Reading a Minibinder Interface Through Its Mutations

A tryptophan sits on a strand of our target, a biotin-dependent carboxyltransferase family protein from Pseudomonadota, at a site that also includes helices and loops. Facing it is a 93-residue minibinder. Every structure here, and every gain, loss or tie in binding, is a computational estimate rather than a measurement.

Target sequence, possibly one domain of the protein: MITVLDTPAFSTLQDLGRHGLRRHGIGHAGAMDTLALRAGNILLGNPESAAAIETALGGLTLRFERDSSFCITGALYQAELDGAAVHSYWRYPVRKGQTLRLIRAVQGMYGYVCIRGGFAVEEVLGSRSTDAKAQFGGWHGRALQAGDILPLGSSQASPQSRIGIAPIGFTHRIHAVISS

Starting binder: MKSLKDFEGFEDLDDEAVEIMERLAKLVLGEENFEEILEDPESAKEIGVKVLAAEIGDGIAFLALVPFDPEDDEDEVIEEYQEYIEEQRKSLQ

A model of the two together, with the target as the first chain:
Amino acid sequence: MITVLDTPAFSTLQDLGRHGLRRHGIGHAGAMDTLALRAGNILLGNPESAAAIETALGGLTLRFERDSSFCITGALYQAELDGAAVHSYWRYPVRKGQTLRLIRAVQGMYGYVCIRGGFAVEEVLGSRSTDAKAQFGGWHGRALQAGDILPLGSSQASPQSRIGIAPIGFTHRIHAVISS
Amino acid sequence: MKSLKDFEGFEDLDDEAVEIMERLAKLVLGEENFEEILEDPESAKEIGVKVLAAEIGDGIAFLALVPFDPEDDEDEVIEEYQEYIEEQRKSLQ
């Protein structure tokens, strides 16, 4: 379980969306940045189609109600785990009771909080994506809000080693922050 | 057939780490480009990627796939990535 403590940002559960239903008037939904979602799932050993939290620009605060692992992909975030800085495109272990705080996007628009095992919400028409316009899928067909308690999927209990990759979709401009 | 374990800094990674890094590289580059770079690392220039690898202590690894930009000073890019990697090591303590 993960508790949403605060989400000033627009945050939804997204996977890769609903394919092949357009002819029946059903929207695709799914992650705006599928590369970022897939990368986060690969980092965690999830299926690439596992659902993650997609969040736009602003803040998101989550409390882990069990030991787990997470990564943040997509937009580069200023983020903290219990006050210690964490970096996008790195996999981190987390213990029950710890709080992950995505403070703000510093580059890009859509961030993805991927969790080992994904989210155990119901599939609707073959996807766990939220279609907020049509009000179905994901978490009750709507954006997340403070107080939501999200079920996590099954995963191995074994600790995961820390693994990272350079941010995907950004230039070699990492030096702009360091070399000034 | 070569593997990421043939790259400097990746020799002692466990099999899970190698598999994840290879899948991420394939995702970013495409399978054909990734396999070509493994067979012939010089082909990375034609694909537009410079491969940087680093070992971070306690078995943590970092793979950087840096877009090749002919205006870049290669030594400066490498130095900046080395500084970035060292900062990551500190944050993992």

Each design mutates the incumbent, the best binder so far, and is compared with it.

Binder F68 lies in a loop without steady target contact. Which binds more tightly, the F68→V design or the incumbent?

Prediction: neither; they look equivalent. Valine makes no steady contact either, so the interface probably has little stake in this position.

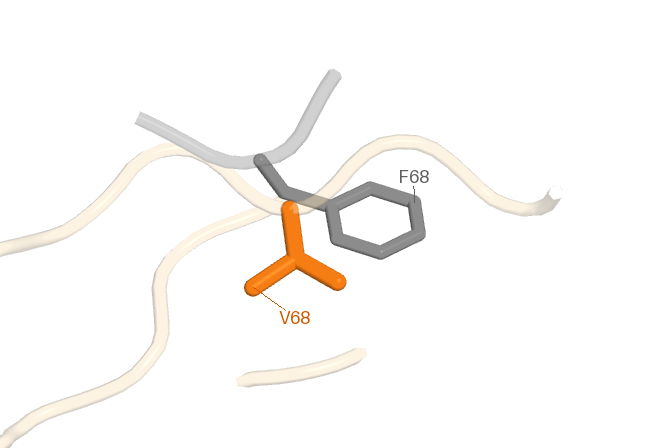
F68→V, with the old side chain gray and the new one orange; target residues, blue in these close-ups, are too distant to appear here. Each close-up shows one of several predicted models, with close polar atoms joined by dashes; the discussion ignores those that don't recur across predictions.

Now take R23→N, I56→Y and A61→S. In helix 1, R23 rests on target I42 and forms a salt bridge with target E48. On the binder's strands, I56 touches target W90, while A61 only grazes W90 and R162 through G164. Would skipping this design mean missing a better binder?

Prediction: yes, it binds better, and becomes the incumbent. N23 keeps only I42, and Y56 loses W90. But the binder shifts, and S61 touches target I163 and makes backbone hydrogen bonds to R162 and G164. Binder G59 and L63 gain backbone bonds too. Closer strand pairing may explain the gain, though no single mutation can be credited.

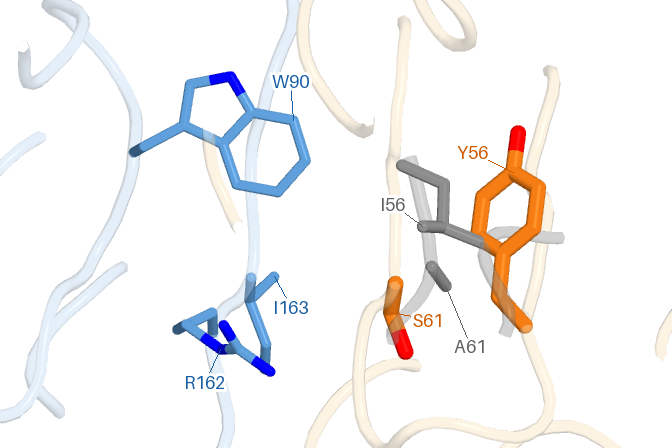
A61→S and I56→Y beside target W90, R162 and I163.

E16 in helix 1 forms a salt bridge with target R91. L63 in strand 2 touches target I163 and I165 and bonds to the backbone of G164 and A166. Y84 in helix 4 lies against target I174 and I178. Weaker or stronger with E16→D, L63→F and Y84→K?

Prediction: weaker. D16 keeps the salt bridge and F63 the backbone bonds, but F63 loses I163 and K84 has no steady partner. Neighboring helix 4 contacts also go, so lost hydrophobic packing is a plausible cause.

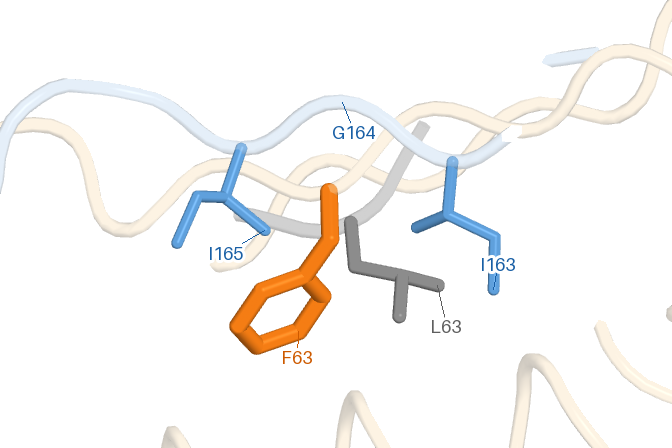
L63→F beside target I163, G164 and I165.

I60 in strand 2 and Q88 in helix 4 both touch target W90; Q88 also hydrogen-bonds to it and meets target H87. The terminal Q93 brushes target R162. Any benefit from I60→V, Q88→K and Q93→R?

Prediction: none; the set is a liability. V60 and K88 still touch W90, but the hydrogen bond disappears, R93 finds no partner, and the binder shifts. We cannot separate these effects.

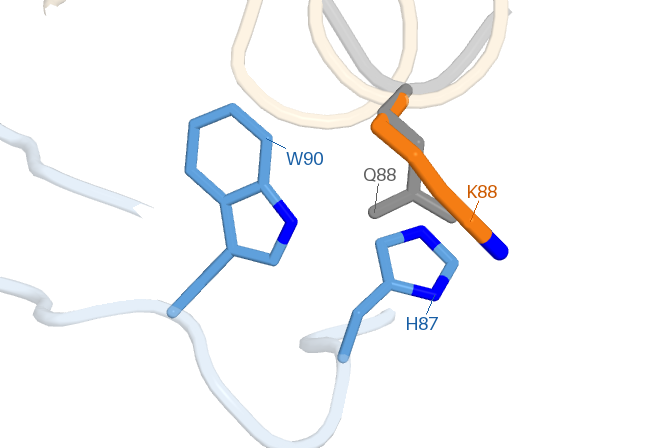
Q88→K beside target H87 and W90.

Loop residue D40 has no steady target contact; L63 and Y84 sit against the target isoleucines we just met. Do D40→N, L63→G and Y84→E keep, gain or lose binding?

Prediction: they likely keep it. N40 and E84 make no steady contact, while G63 retains the backbone bonds to target G164 and A166, which need no side chain. A tie can hide opposing effects.

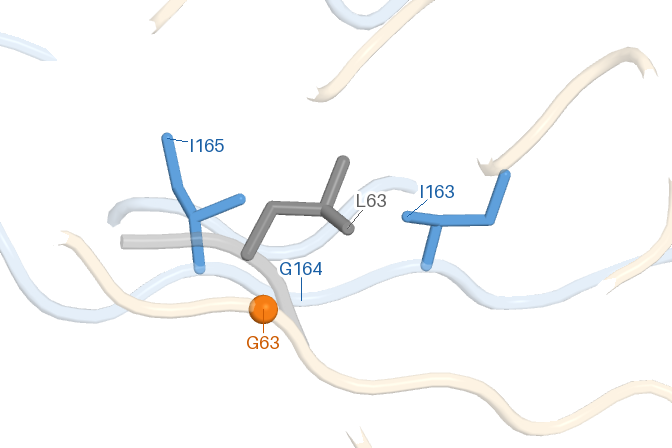
L63→G beside target I163, G164 and I165.

L27 in helix 1 nestles among target L35, R38, A39 and I42. Loop residue G59 bonds to the backbone of target R162, which Q93 brushes. Can we order L27→Q, G59→A and Q93→E without fear of losing binding?

Prediction: no, binding likely drops. A59 keeps its bond and E93 has no steady contact, while Q27 holds only I42. A polar amide probably suits this largely hydrophobic patch poorly, although it is not tested alone.

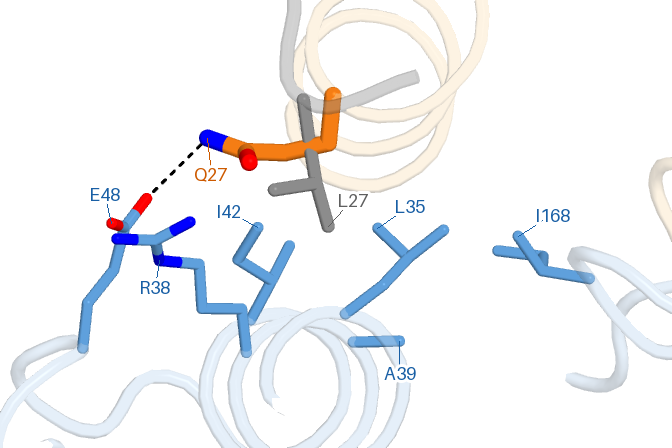
L27→Q facing target L35, R38, A39 and I42.

E16 pairs with target R91, and loop residue D72 with target R173. L92 in helix 4 touches target W90 and Y92 and bonds through its backbone to R162. Which binds more tightly, the incumbent or the design with E16→Y, D72→A and L92→V?

Prediction: neither. Both salt bridges vanish, but Y16 hydrogen-bonds to R91 and lies against it and target P159 and S161. V92 keeps the leucine's partners. The new packing may compensate, or the bridges may be worth little.

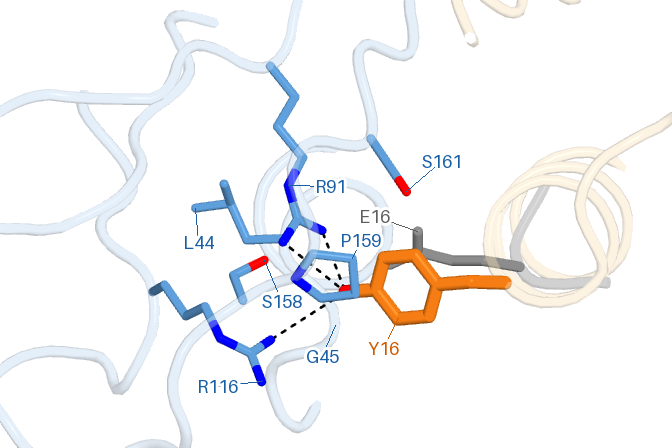
E16→Y near target R91, P159 and S161.

Consider E16→W, L24→G and V77→Q. Besides the R91 salt bridge, these alter L24, which lies in helix 1 against target A39, I42 and I165, and V77, which grazes target R173 from helix 4. Would dropping this design cost us a better binder?

Prediction: no, binding declines sharply. No reliable bound arrangement emerges, so we cannot read new contacts. Glycine removes a hydrophobic side chain and can destabilize a helix, but the other mutations may share the blame.

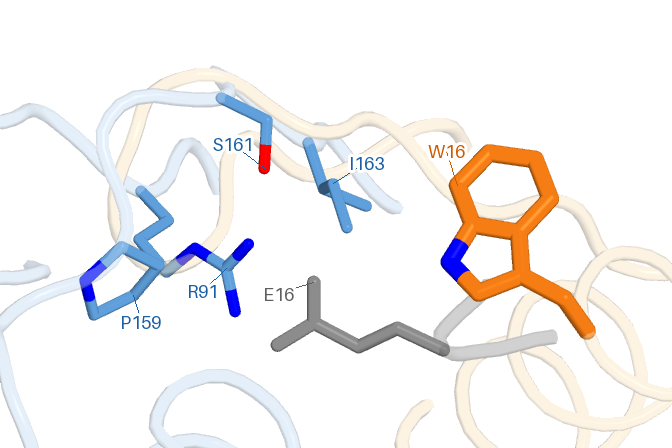
E16→W, laid onto the incumbent's pose, near target R91, P159, S161 and I163.

Return to Y84, against target I174 and I178. Weaker or stronger with Y84→K alone?

Prediction: weaker. Lysine makes no steady contact, the binder shifts, and binder E80 and Y81 lose target H175 and I174. An aromatic ring probably covers the isoleucines better than a flexible, charged chain. This could account for the earlier loss involving K84, and suggests that something offset E84 in its tie.

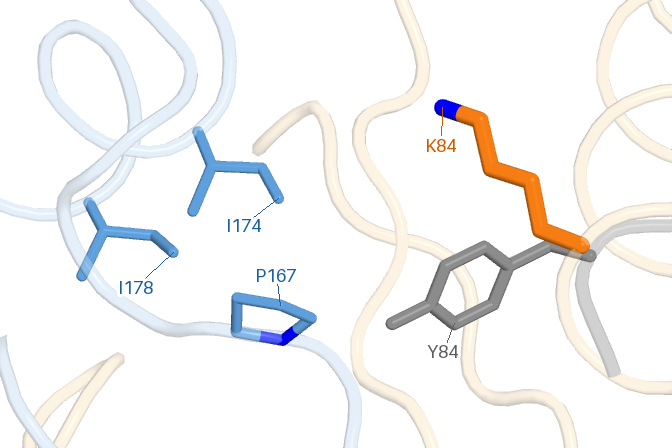
Y84→K near target P167, I174 and I178.

S61 pairs with the backbone of target R162 and G164 and touches I163. In helix 4, E80 touches target H175 and Y81 target I174. Any benefit from S61→M, E80→I and Y81→N?

Prediction: none; binding suffers. M61 meets target W90 but loses the backbone bonds, I80 only skims target V177, and N81 has no steady partner. A long side chain at 61 may disturb strand pairing, though helix 4 changes too.

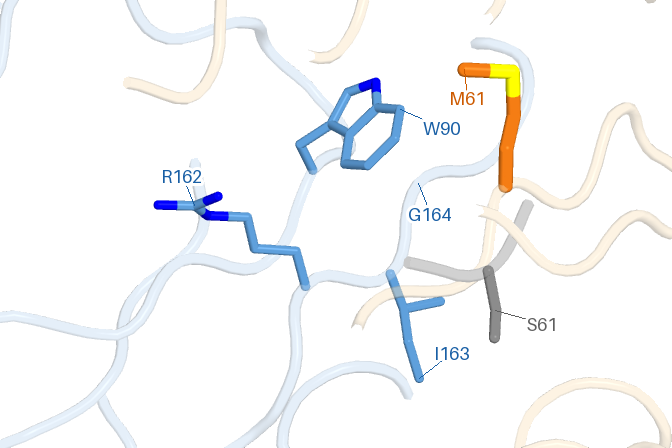
S61→M beside target W90, R162, I163 and G164.

L92 rests on target W90 and Y92, with a backbone bond to R162. Does L92→A keep, gain or lose binding?

Prediction: it likely keeps it. Alanine barely reaches the target, so the leucine's contacts appear dispensable, consistent with the tie involving valine.

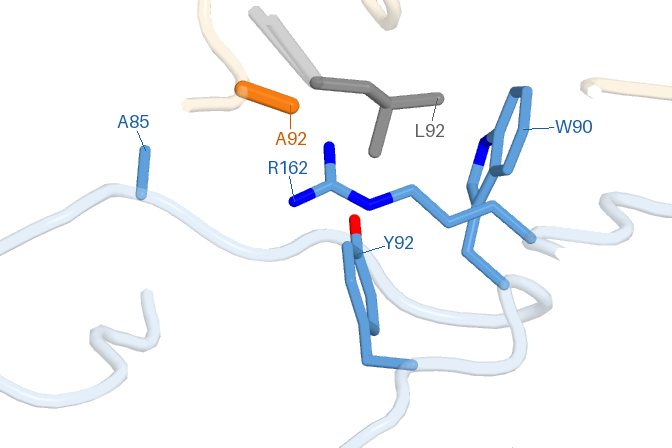
L92→A near target A85, W90, Y92 and R162.

L24 touches target A39, I42 and I165; D72 pairs with target R173; Q88 meets target H87 and W90. Can we safely order L24→T, D72→E and Q88→H?

Prediction: yes, binding should hold steady. T24 keeps only I165, H88 only H87, and E72 loses the salt bridge. As the binder shifts, its I20 gains target I42 and I163, perhaps filling in for the leucine.

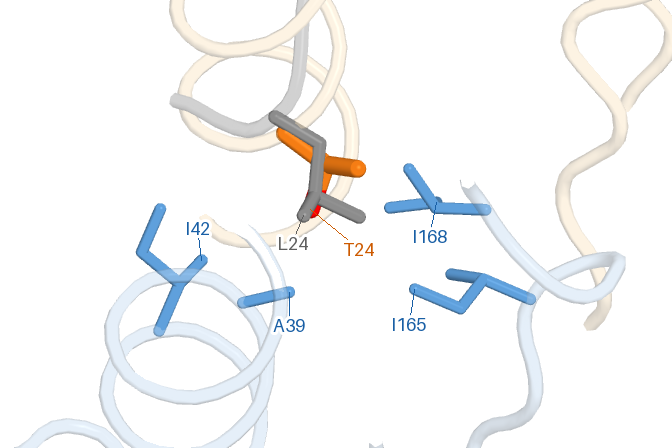
L24→T facing target A39, I42, I165 and I168.

Q88 touches target H87 and hydrogen-bonds to W90. Which binds more tightly, Q88→Y or the incumbent?

Prediction: they look equivalent. Tyrosine lies against target W90, Y92 and R162 and bonds to the backbone of R91. Meanwhile binder D72 loses its salt bridge and Y84 loses target I174, so local gains may be canceled elsewhere.

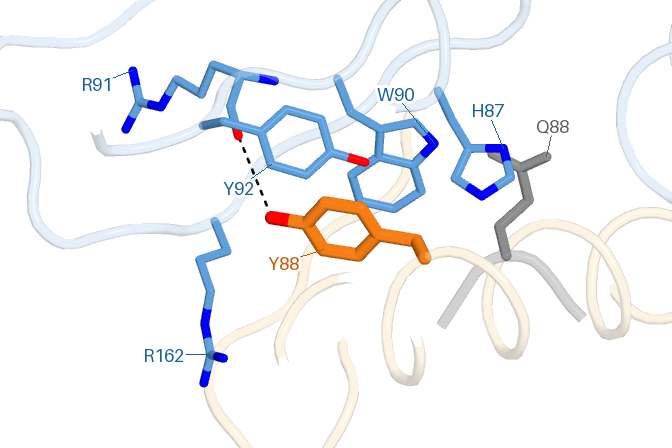
Q88→Y among target H87, W90, R91, Y92 and R162.

L27 sits among target L35, R38, A39 and I42. Would passing over L27→W mean missing a better binder?

Prediction: no, binding falls steeply. Tryptophan keeps the other partners but loses A39, and the shifted binder loses contacts at N23 and Y84. The ring is probably too bulky. Together with the glutamine design, this suggests that both size and hydrophobicity matter here.

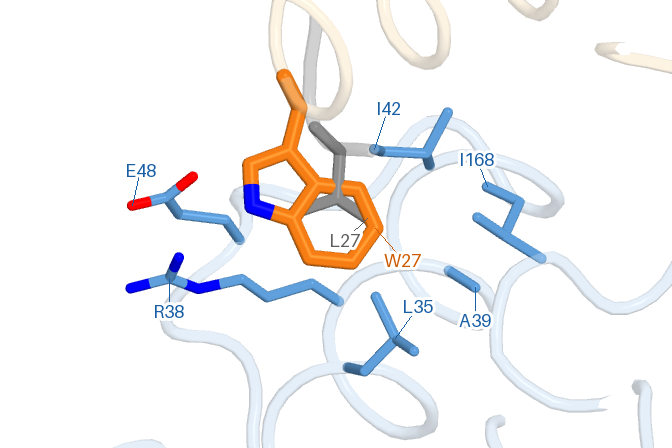
L27→W facing target L35, R38, A39 and I42.

L63 touches target I163 and I165 while its backbone bonds to G164 and A166. Weaker or stronger with L63→G alone?

Prediction: stronger, and this becomes the incumbent. The side-chain contacts go, the backbone bonds stay, and binder Y81 and Y84 gain target A166 and P167. Removing bulk may let the binder settle more comfortably. This gain could also be what offset E84 earlier.

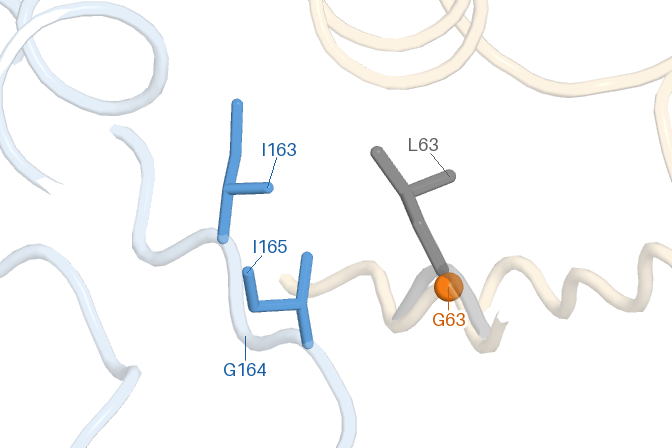
L63→G alone, beside target I163, G164 and I165.

Y56 in strand 1 and D69 in a loop lack steady target contacts, while Y81 now touches target A166 and I174. Any benefit from Y56→I, D69→E and Y81→F?

Prediction: yes, and this design takes over as incumbent. The restored I56 regains target W90, E69 has no steady contact, and F81 only brushes I174, which binder V66 now touches. Backbone bonds from G59 and S61 to target R162 are lost. Renewed hydrophobic packing may help, but the contacts do not settle why.

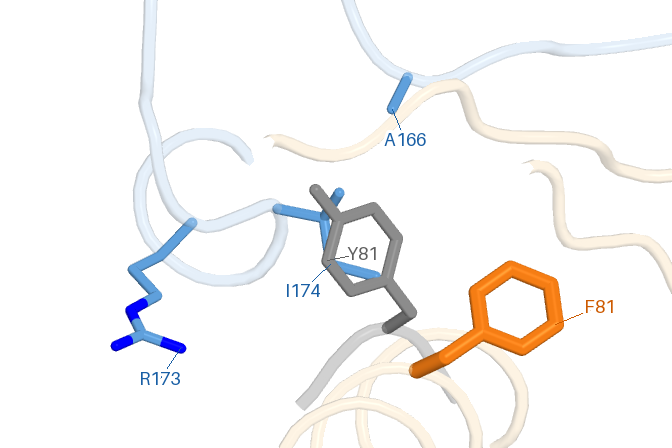
Y81→F near target A166, R173 and I174.

F62 in strand 2 spans target W90, G164, I165 and A166. Does F62→Y keep, gain or lose binding?

Prediction: it likely keeps it, and the incumbent stays. Tyrosine preserves those contacts and adds a hydrogen bond to the A166 backbone, while binder I56 loses W90. The shared aromatic ring seems to matter more than the hydroxyl.

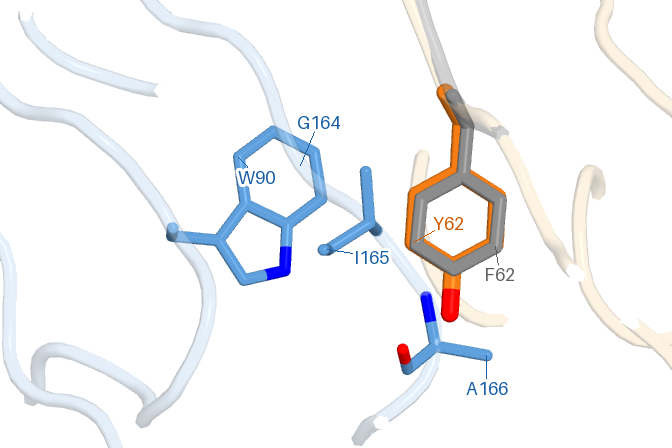
F62→Y beside target W90, G164, I165 and A166.

The best design overall carries R23→N, A61→S, L63→G, D69→E and Y81→F, with position 56 back to isoleucine. Its interface is modelled with confidence, and it is predicted to bind far better than the start.

Final binder: MKSLKDFEGFEDLDDEAVEIMENLAKLVLGEENFEEILEDPESAKEIGVKVLAAEIGDGISFGALVPFEPEDDEDEVIEEFQEYIEEQRKSLQ

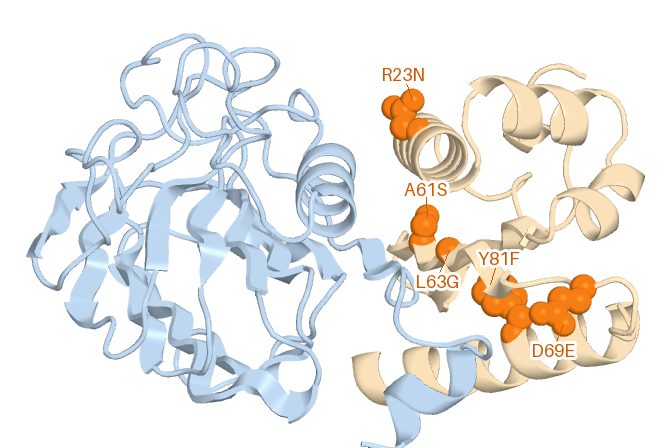
The final complex, target pale blue and binder pale orange, with side chains that differ from the start as orange spheres.

What does this target want? The predictions favor a binder strand paired with the backbone at target G164 and A166, with a small residue such as serine at binder 61, an aromatic ring at 62 and glycine at 63. Binder I56 and I60 add hydrophobic cover for target W90. On one flank, they favor leucine at binder 27 against target L35, A39 and I42, supported by I20 and L24. On the other, they favor tyrosine at binder 84 over target I174 and I178.

The salt bridges and binder positions 68, 88 and 92 look more negotiable. The clearest things to avoid are tryptophan at 27 and lysine at 84. Glutamine at 27, methionine at 61 and glycine at 24 are also suspect, though each appears only alongside other mutations.